# Designing a minibinder against NusA

The site on the transcription elongation factor NusA posed a problem of mixed chemistry. Lysines, arginines and glutamates surrounded small nonpolar patches and glycine-rich loops, so a binder had to match charges while also covering exposed backbone. All structures and binding outcomes here were computed, not measured.

Target sequence: MKICKVCLSSDILCAGCSRRLEDGKITKTDIDISRAIHKISREKDFNVDFLQGEEDNGKVFVIVESRHAAKFIGPGGRNIKKLSEMLRKPVKMLEKSEGSEKHMIEKLIGAPVLGINKVYASQKAHKENGSRESFKVRVEKRYARTTQPLAGVVGKILGRKISFVFE

Starting binder, 81 residues: YDFDDDDDFDFWYLRRIAFYLYDRRRERGNVDSDYFDYLRRLIYARARRYRARGGGRLSWEDLEEIKREAERIVEEEERRQ

Here is the predicted structure of the unmutated complex.
């Protein structure tokens, strides 16, 4: 879980978990998912770790290791359905696997990537943004509709600014 | 036949099944995005049969069976090469 055992059962955070939230090491979405899973686990044997939670456009994306995906979903989808009910939002699972950044982006968007071009900001823009790199991710135009809405969540997962270029 | 409609549950996972098969094949040899489009068509054709019998929705069990059926088809095609 993303917060300590005491914070899982409480509506407040301890000083340690509060600092992690302030430092950006966890998000509000991570906390909400952790508490929801904890409540479900008290009634069912649903003790599955997750890598990261992100919210985008009213949907919750939960990133899990591939080896945990089946347990996260549960028989007949009961776990992922219960989680969605508790969060009152649609929940989408994403499997994160090891590999190149290209391969990770392909897994996240569910489509082939033609290539990645790194784009460097000026020295001034780097200071203001805290990042010198953004990625232009080349994808075939036929996948644009399903891929373009994912730029925000993919960027959050990778910790980089992502722009898709459709060709 | 617009495969870009991202209904929450059904198309999200169907697209990822198609990519799983594409990625697995790519590990063993060169393929291109035309092959990925073929796999999307294959997966969605199988899904339509399950939706018709299941009242318009797919269960998680349906998704697993679609995946297994598509795996068998792809493996048979590879043996013929």
């Amino acid at each position: 879980m993303k917060i300590c055992k005491v914070c899982l059962s409480s509506d407040i955070l301890c000083a340690g978990c509060s600092r992690r939230l302030e430092d950006g090491k966890i998000t509000k979405t991570d906390i909400d998912i952790s508490r929801a899973i904890h409540k479900i686990s008290r009634e069912k044997d649903f003790n599955v770790d997750f890598l990261q939670g992100e919210e985008d456009n009213g949907k919750v994306f939960v990133i899990v290791e591939s080896r945990h995906a089946a347990k996260f979903i549960g028989p007949g989808g009961r776990n992922i359905k219960k989680l969605s009910e508790m969060l009152r939002k649609p929940v989408k699972m994403l499997e994160k696997s090891e590999g190149s950044e290209k391969h990770m982006i392909e897994k996240l968007i569910g489509a082939p990537v033609l290539g990645i071009n790194k784009v460097y900001a000026s020295q001034k823009a780097h200071k203001e943004n805290g990042s010198r790199e953004s990625f232009k991710v080349r994808v075939e135009k036929r996948y644009a509709r399903t891929t373009q809405p994912l730029a925000g969540v993919v960027g959050k997962i990778l910790g980089r600014k992502i722009s898709f270029v459709f060709e | 036949y617009d495969f870009d409609d991202d209904d929450d549950f059904d198309f999200w996972y169907l697209r990822r099944i198609a990519f799983y098969l594409y990625d697995r094949r790519r590990e063993r040899g060169n393929v291109d995005s035309d092959y990925f489009d073929y796999l999307r068509r294959l997966i969605y054709a199988r899904a339509r049969r399950y939706r018709a019998r299941g009242g318009g929705r797919l269960s998680w069990e349906d998704l697993e069976e679609i995946k297994r059926e598509a795996e068998r088809i792809v493996e048979e095609e590879e043996r013929r090469q």

## D8->K and Y13->F

Introducing D8->K and Y13->F into the binder sharply decreased its predicted affinity. Binder D8, in the N-terminal loop, had formed a salt bridge with target K92, and Y13, in helix 1, had hydrogen-bonded to the backbone of target M93. Neither replacement kept a steady contact. Reversing the charge and removing the hydroxyl could each have contributed.

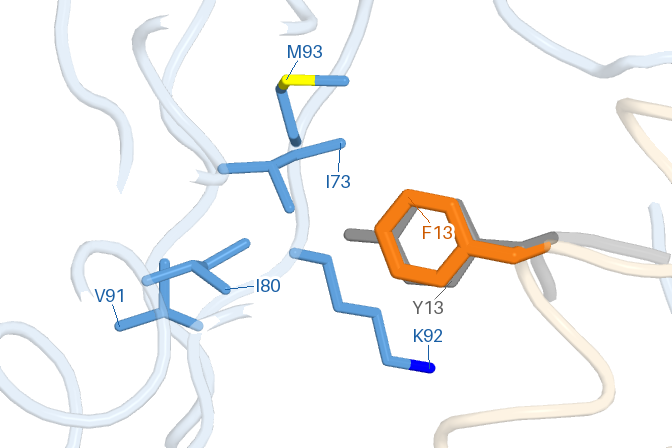
Y13->F near target I73, I80, K92 and M93, with the old side chain gray, the new one orange and target residues blue. These views use one predicted model apiece and draw its polar contacts as dashes; the text counts only contacts that most of the models share.

## D4->E, D8->N, F19->D and F36->A

The mutant with D4->E, D8->N, F19->D and F36->A was predicted to bind far more poorly, and could not be placed reliably on the target. Binder F19 in helix 1 had covered target E106, K107 and G110 through P112, while F36 in helix 2 lay against target A111, P112 and Y143. Losing both rings probably stripped this patch of its nonpolar cover, although the loop contacts with target T146 and K92 were also at stake.

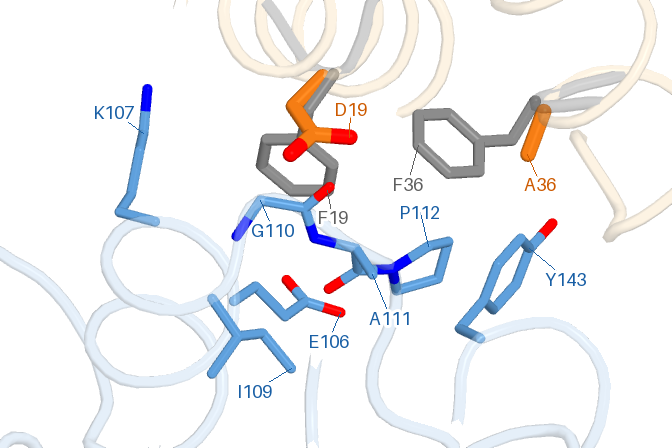
F19->D and F36->A, overlaid on the earlier pose, near target E106, K107, A111, P112 and Y143.

## D7->Y, D8->E, R16->K and E61->D

D7->Y, D8->E, R16->K and E61->D left the binder's modelled hold much looser than the current lead's. Binder E8 kept its charge but lost the bridge to target K92, and Y7 found no steady partner. In helix 1, K16 hydrogen-bonded to the backbone of target K107 instead of L108, while binder position 61 still only grazed target G76. Charge alone apparently did not preserve the pairings.

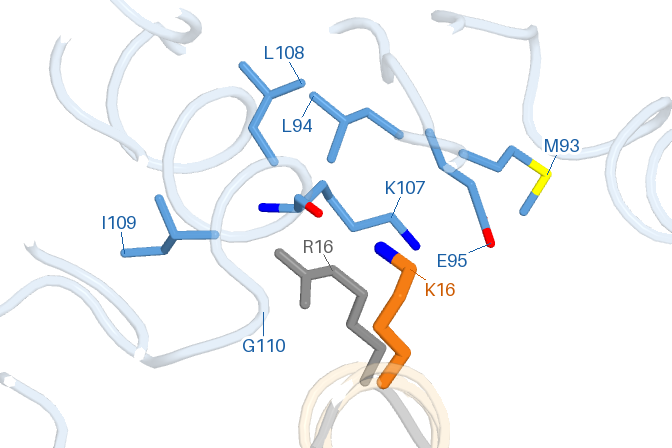
R16->K near target E95, K107 and L108.

## D2->N, Y13->F, R26->V and E61->N

The computed outcome of D2->N, Y13->F, R26->V and E61->N was a severely destabilized complex with no dependable arrangement. The mutations removed the charges that paired binder D2 with target R145 and binder R26 with target E106. Both mutants lacking the Y13 hydroxyl had now fared badly, though neither isolated it. The starting design remained the current lead.

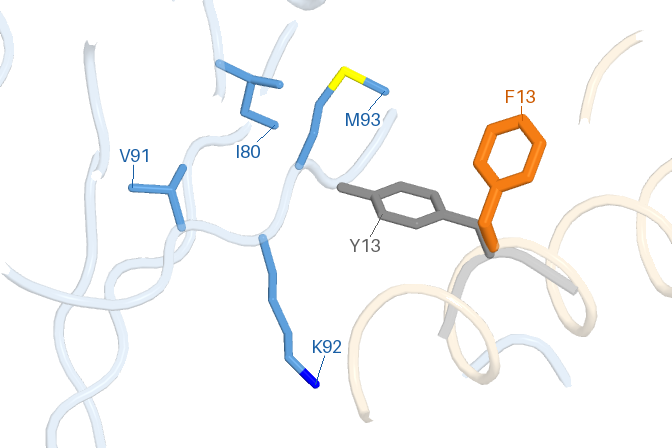
Y13->F, overlaid on the earlier pose, near target I80, V91, K92 and M93.

## D6->P and W60->S

What D6->P and W60->S did to predicted binding was strengthen it. Binder D6 had only brushed target K92, whereas P6 made a backbone hydrogen bond to it and rested against target R145 and P149. In helix 3, W60 had covered target I73, G76, G77 and I80; the small serine met only G76.

The binder shifted, bringing its F9 against target G77, I80 and K81, while its W12 left target F61, L94 and L150. Proline may have stiffened the loop while removal of the indole made room for helix 1, but the effects were not separated. This mutant became the current lead.

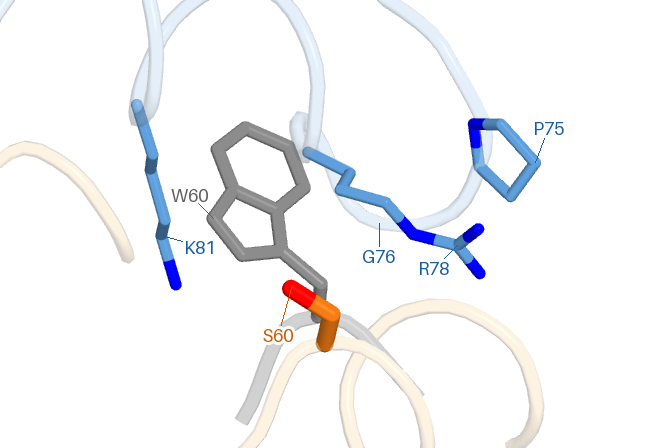
W60->S near target P75, G76, R78 and K81, with the old binder overlaid on the new pose.

## R16->Y, D23->L, S33->R and R40->L

Introducing R16->Y, D23->L, S33->R and R40->L left predicted affinity about unchanged. Binder Y16 traded a salt bridge with target E95 for a hydrogen bond and lay against target I73 and M93. L23 replaced a bridge to target K107 with nonpolar contact, R33 gained a bridge to target E140, and L40 still met target Y143. Gains and losses may have cancelled, and the mutations were not kept.

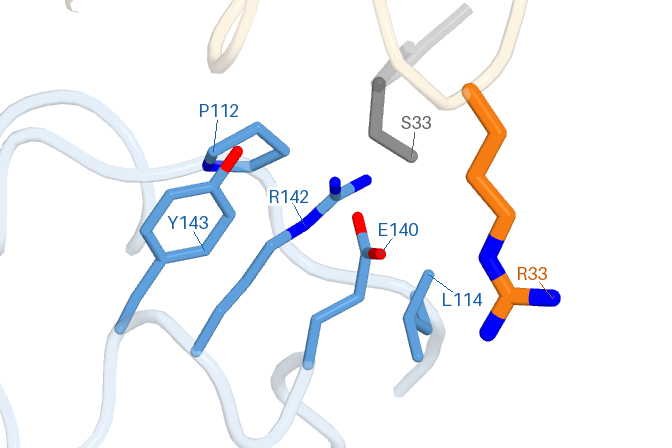
S33->R near target P112, E140, R142 and Y143.

## D34->E and L63->Y

The pairing of D34->E with L63->Y greatly impaired modelled binding. Binder E34 preserved the salt bridge to target R142. In helix 3, however, L63 had sat against target G76, and Y63 only skimmed target A70 and I73. The binder moved, and its D10 lost a bridge to target K81. The larger ring may have fitted poorly against the glycine loop.

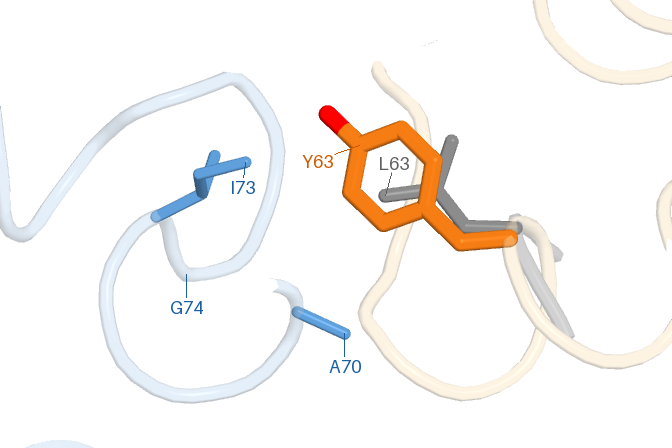
L63->Y near target A70, I73 and G74, with the old binder overlaid on the new pose.

## S33->P and E75->D

S33->P and E75->D left the predicted hold about as it was in the current lead. Binder P33, just before helix 2, kept contact with target P112 but gave up the serine's hydrogen bonds to target E140, R142 and Y143, suggesting that these were dispensable. Binder position 75 had no steady contact before or after. The current lead stayed.

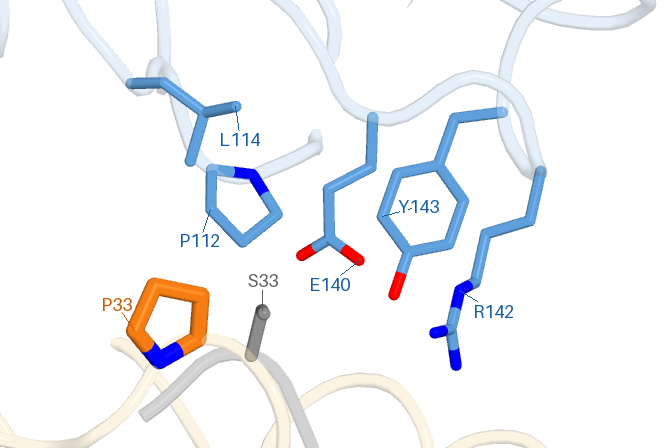
S33->P near target P112, E140, R142 and Y143.

## D4->N, R15->I, F19->H and R40->M

The computed outcome of D4->N, R15->I, F19->H and R40->M was a large loss of stability, with no trustworthy placement. Binder D4 and R15 had both contacted target T146, and R40 had leaned on target Y143. Histidine also put a more polar ring where binder F19 had covered target G110 and A111. The damage could not be assigned to one mutation.

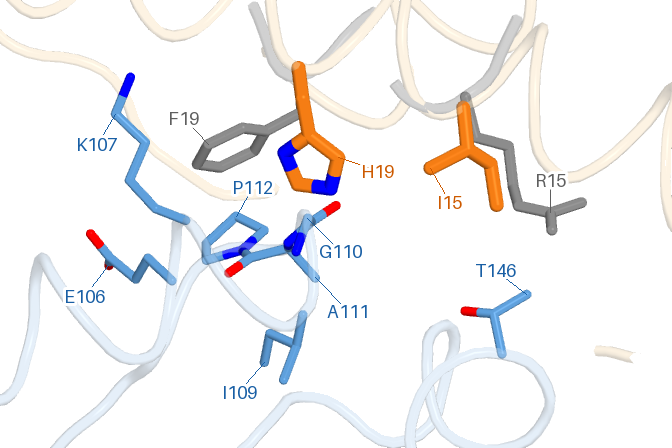
F19->H and R15->I, overlaid on the earlier pose, near target K107, G110, A111 and T146.

## D10->S, F19->L, S60->V and E64->K

What D10->S, F19->L, S60->V and E64->K did to predicted binding was weaken it drastically, leaving the pose uncertain. Binder D10 had paired with target K81, while S60 and E64 had met target G76, the glutamate through a hydrogen bond to its backbone. Leucine kept binder position 19 nonpolar but lacked a flat ring. That may have mattered, as may the loss of the acids.

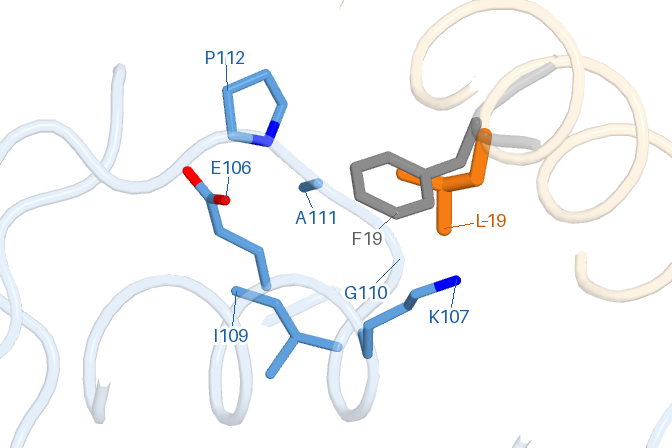
F19->L, overlaid on the earlier pose, near target E106, K107, G110 and A111.

## Y1->F, D2->E, G29->F and S33->P

Introducing Y1->F, D2->E, G29->F and S33->P increased predicted affinity. Binder F1 only grazed target R145, E2 lost the aspartate's bridge to it, and F29 made no steady contact. P33 replaced the serine's contacts with a backbone hydrogen bond to target R142. Elsewhere, binder D4 settled against target R145, R16 against target I73, and E64 against target G76.

The contacts did not clearly explain the gain, and S33->P had earlier appeared in a neutral mutant. All four mutations were carried forward in the current lead.

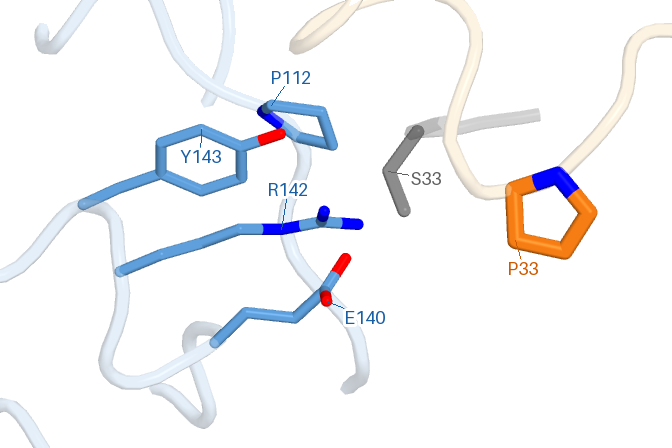
S33->P near target P112, E140, R142 and Y143.

## F9->Y and F19->H

The combination of F9->Y and F19->H severely impaired predicted binding and gave no reliable pose. Binder F9 had lain against target G77, I80 and K81, and F19 against the patch around target G110. Both positions stayed aromatic but became more polar. Burying polar atoms without partners is costly, which could explain the loss at either site.

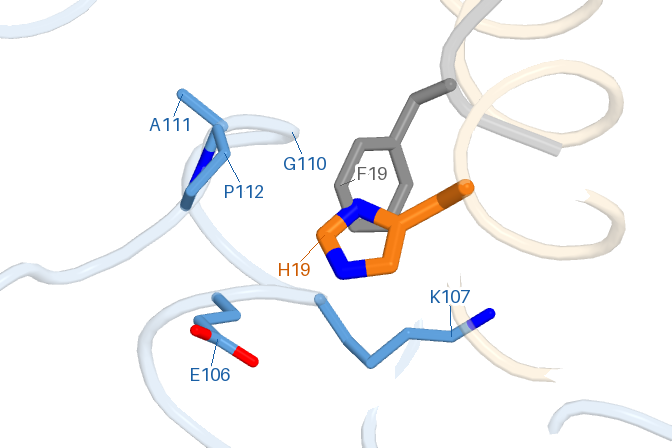
F19->H near target E106, K107, G110, A111 and P112.

## D23->L and F36->H

D23->L and F36->H left the modelled hold looser than the current lead's. Binder L23 touched target K107 but lost the salt bridge to it and a hydrogen bond to target H103. H36 stayed against target P112 and hydrogen-bonded to target Y143, but no longer covered target A111. Because D23->L had appeared in a neutral mutant, F36->H was the likelier cause, though the backgrounds differed.

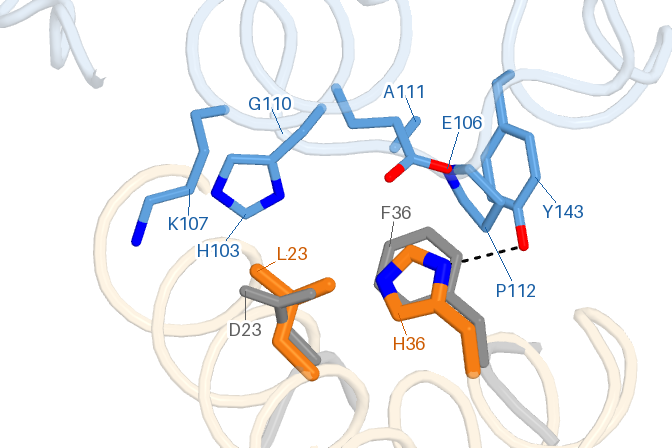
F36->H and D23->L near target H103, K107, A111, P112 and Y143.

## D5->H and E64->R

The computed outcome of D5->H and E64->R was a strongly destabilized complex. Binder H5 leaned more fully on target R145, while D4 lost that contact. R64 still met target P75 but lost the hydrogen bond to target G76, as did binder Y13. A positive side chain plausibly suited this loop poorly, given the nearby target R78 and K81.

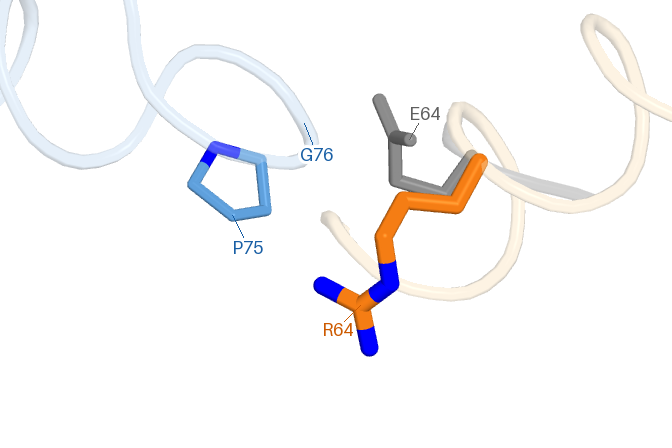
E64->R near target P75 and G76.

## F1->H and E64->D

What F1->H and E64->D did to predicted binding was weaken it. Binder H1 lost a marginal contact with target R145. D64 kept the negative charge and touched target P75, but no longer reached target G76, and binder D10 lost its bridge to target K81. Together with the lysine and arginine mutants, this suggested that binder position 64 needed glutamate's length as well as its charge.

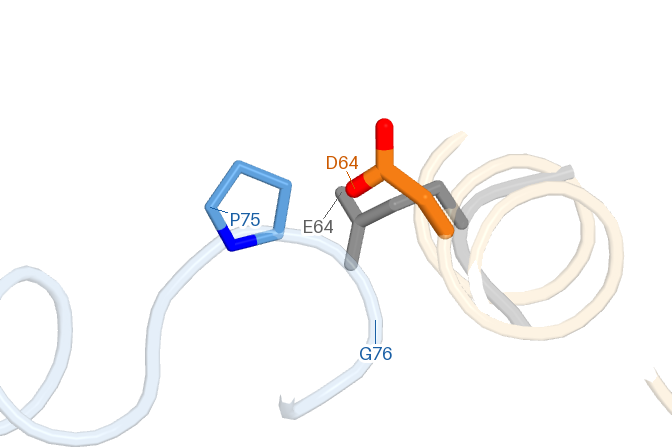
E64->D near target P75 and G76.

## The resulting design

The best design carried Y1->F, D2->E, D6->P, G29->F, S33->P and W60->S. It was predicted to bind far better than the start, through a confidently modelled interface.

Final sequence: FEFDDPDDFDFWYLRRIAFYLYDRRRERFNVDPDYFDYLRRLIYARARRYRARGGGRLSSEDLEEIKREAERIVEEEERRQ

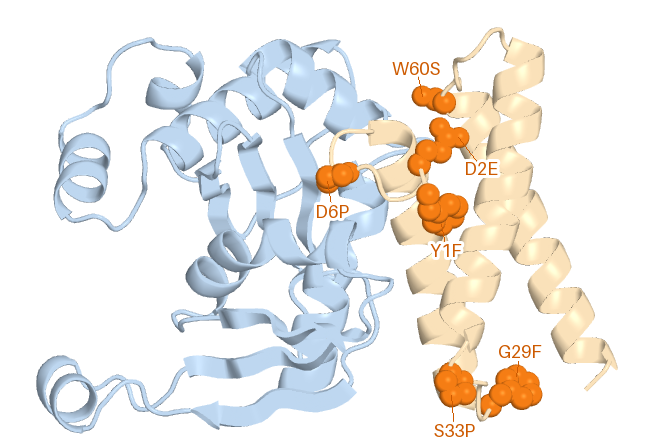
The final complex, with the target pale blue, the binder pale orange and side chains that differ from the start as orange spheres.

## What this target wanted

The predictions favored nonpolar rings at binder positions 19 and 36, covering the target surface around G110, A111 and P112. Binder F9, W12 and Y13 covered a second patch around target I73, G77, I80 and M93, with Y13 also hydrogen-bonding to the G76 backbone. Proline at binder position 6 and serine at 60 were favored together, as were L63 and E64 against the target's glycine loop.

Around these patches, the favored design paired binder D7, D10, D23, D34 and D37 with target K59, K81, K107 and R142, and binder R16 and R26 with target E95 and E106. Binder positions 2 and 33 tolerated the loss of polar contacts.

The predictions argued against replacing binder F19, making positions 9 or 36 more polar, removing the Y13 hydroxyl, placing a large ring at 63, and shortening or reversing the charge of E64. Every mutant carried several mutations, so each of these preferences remained an inference.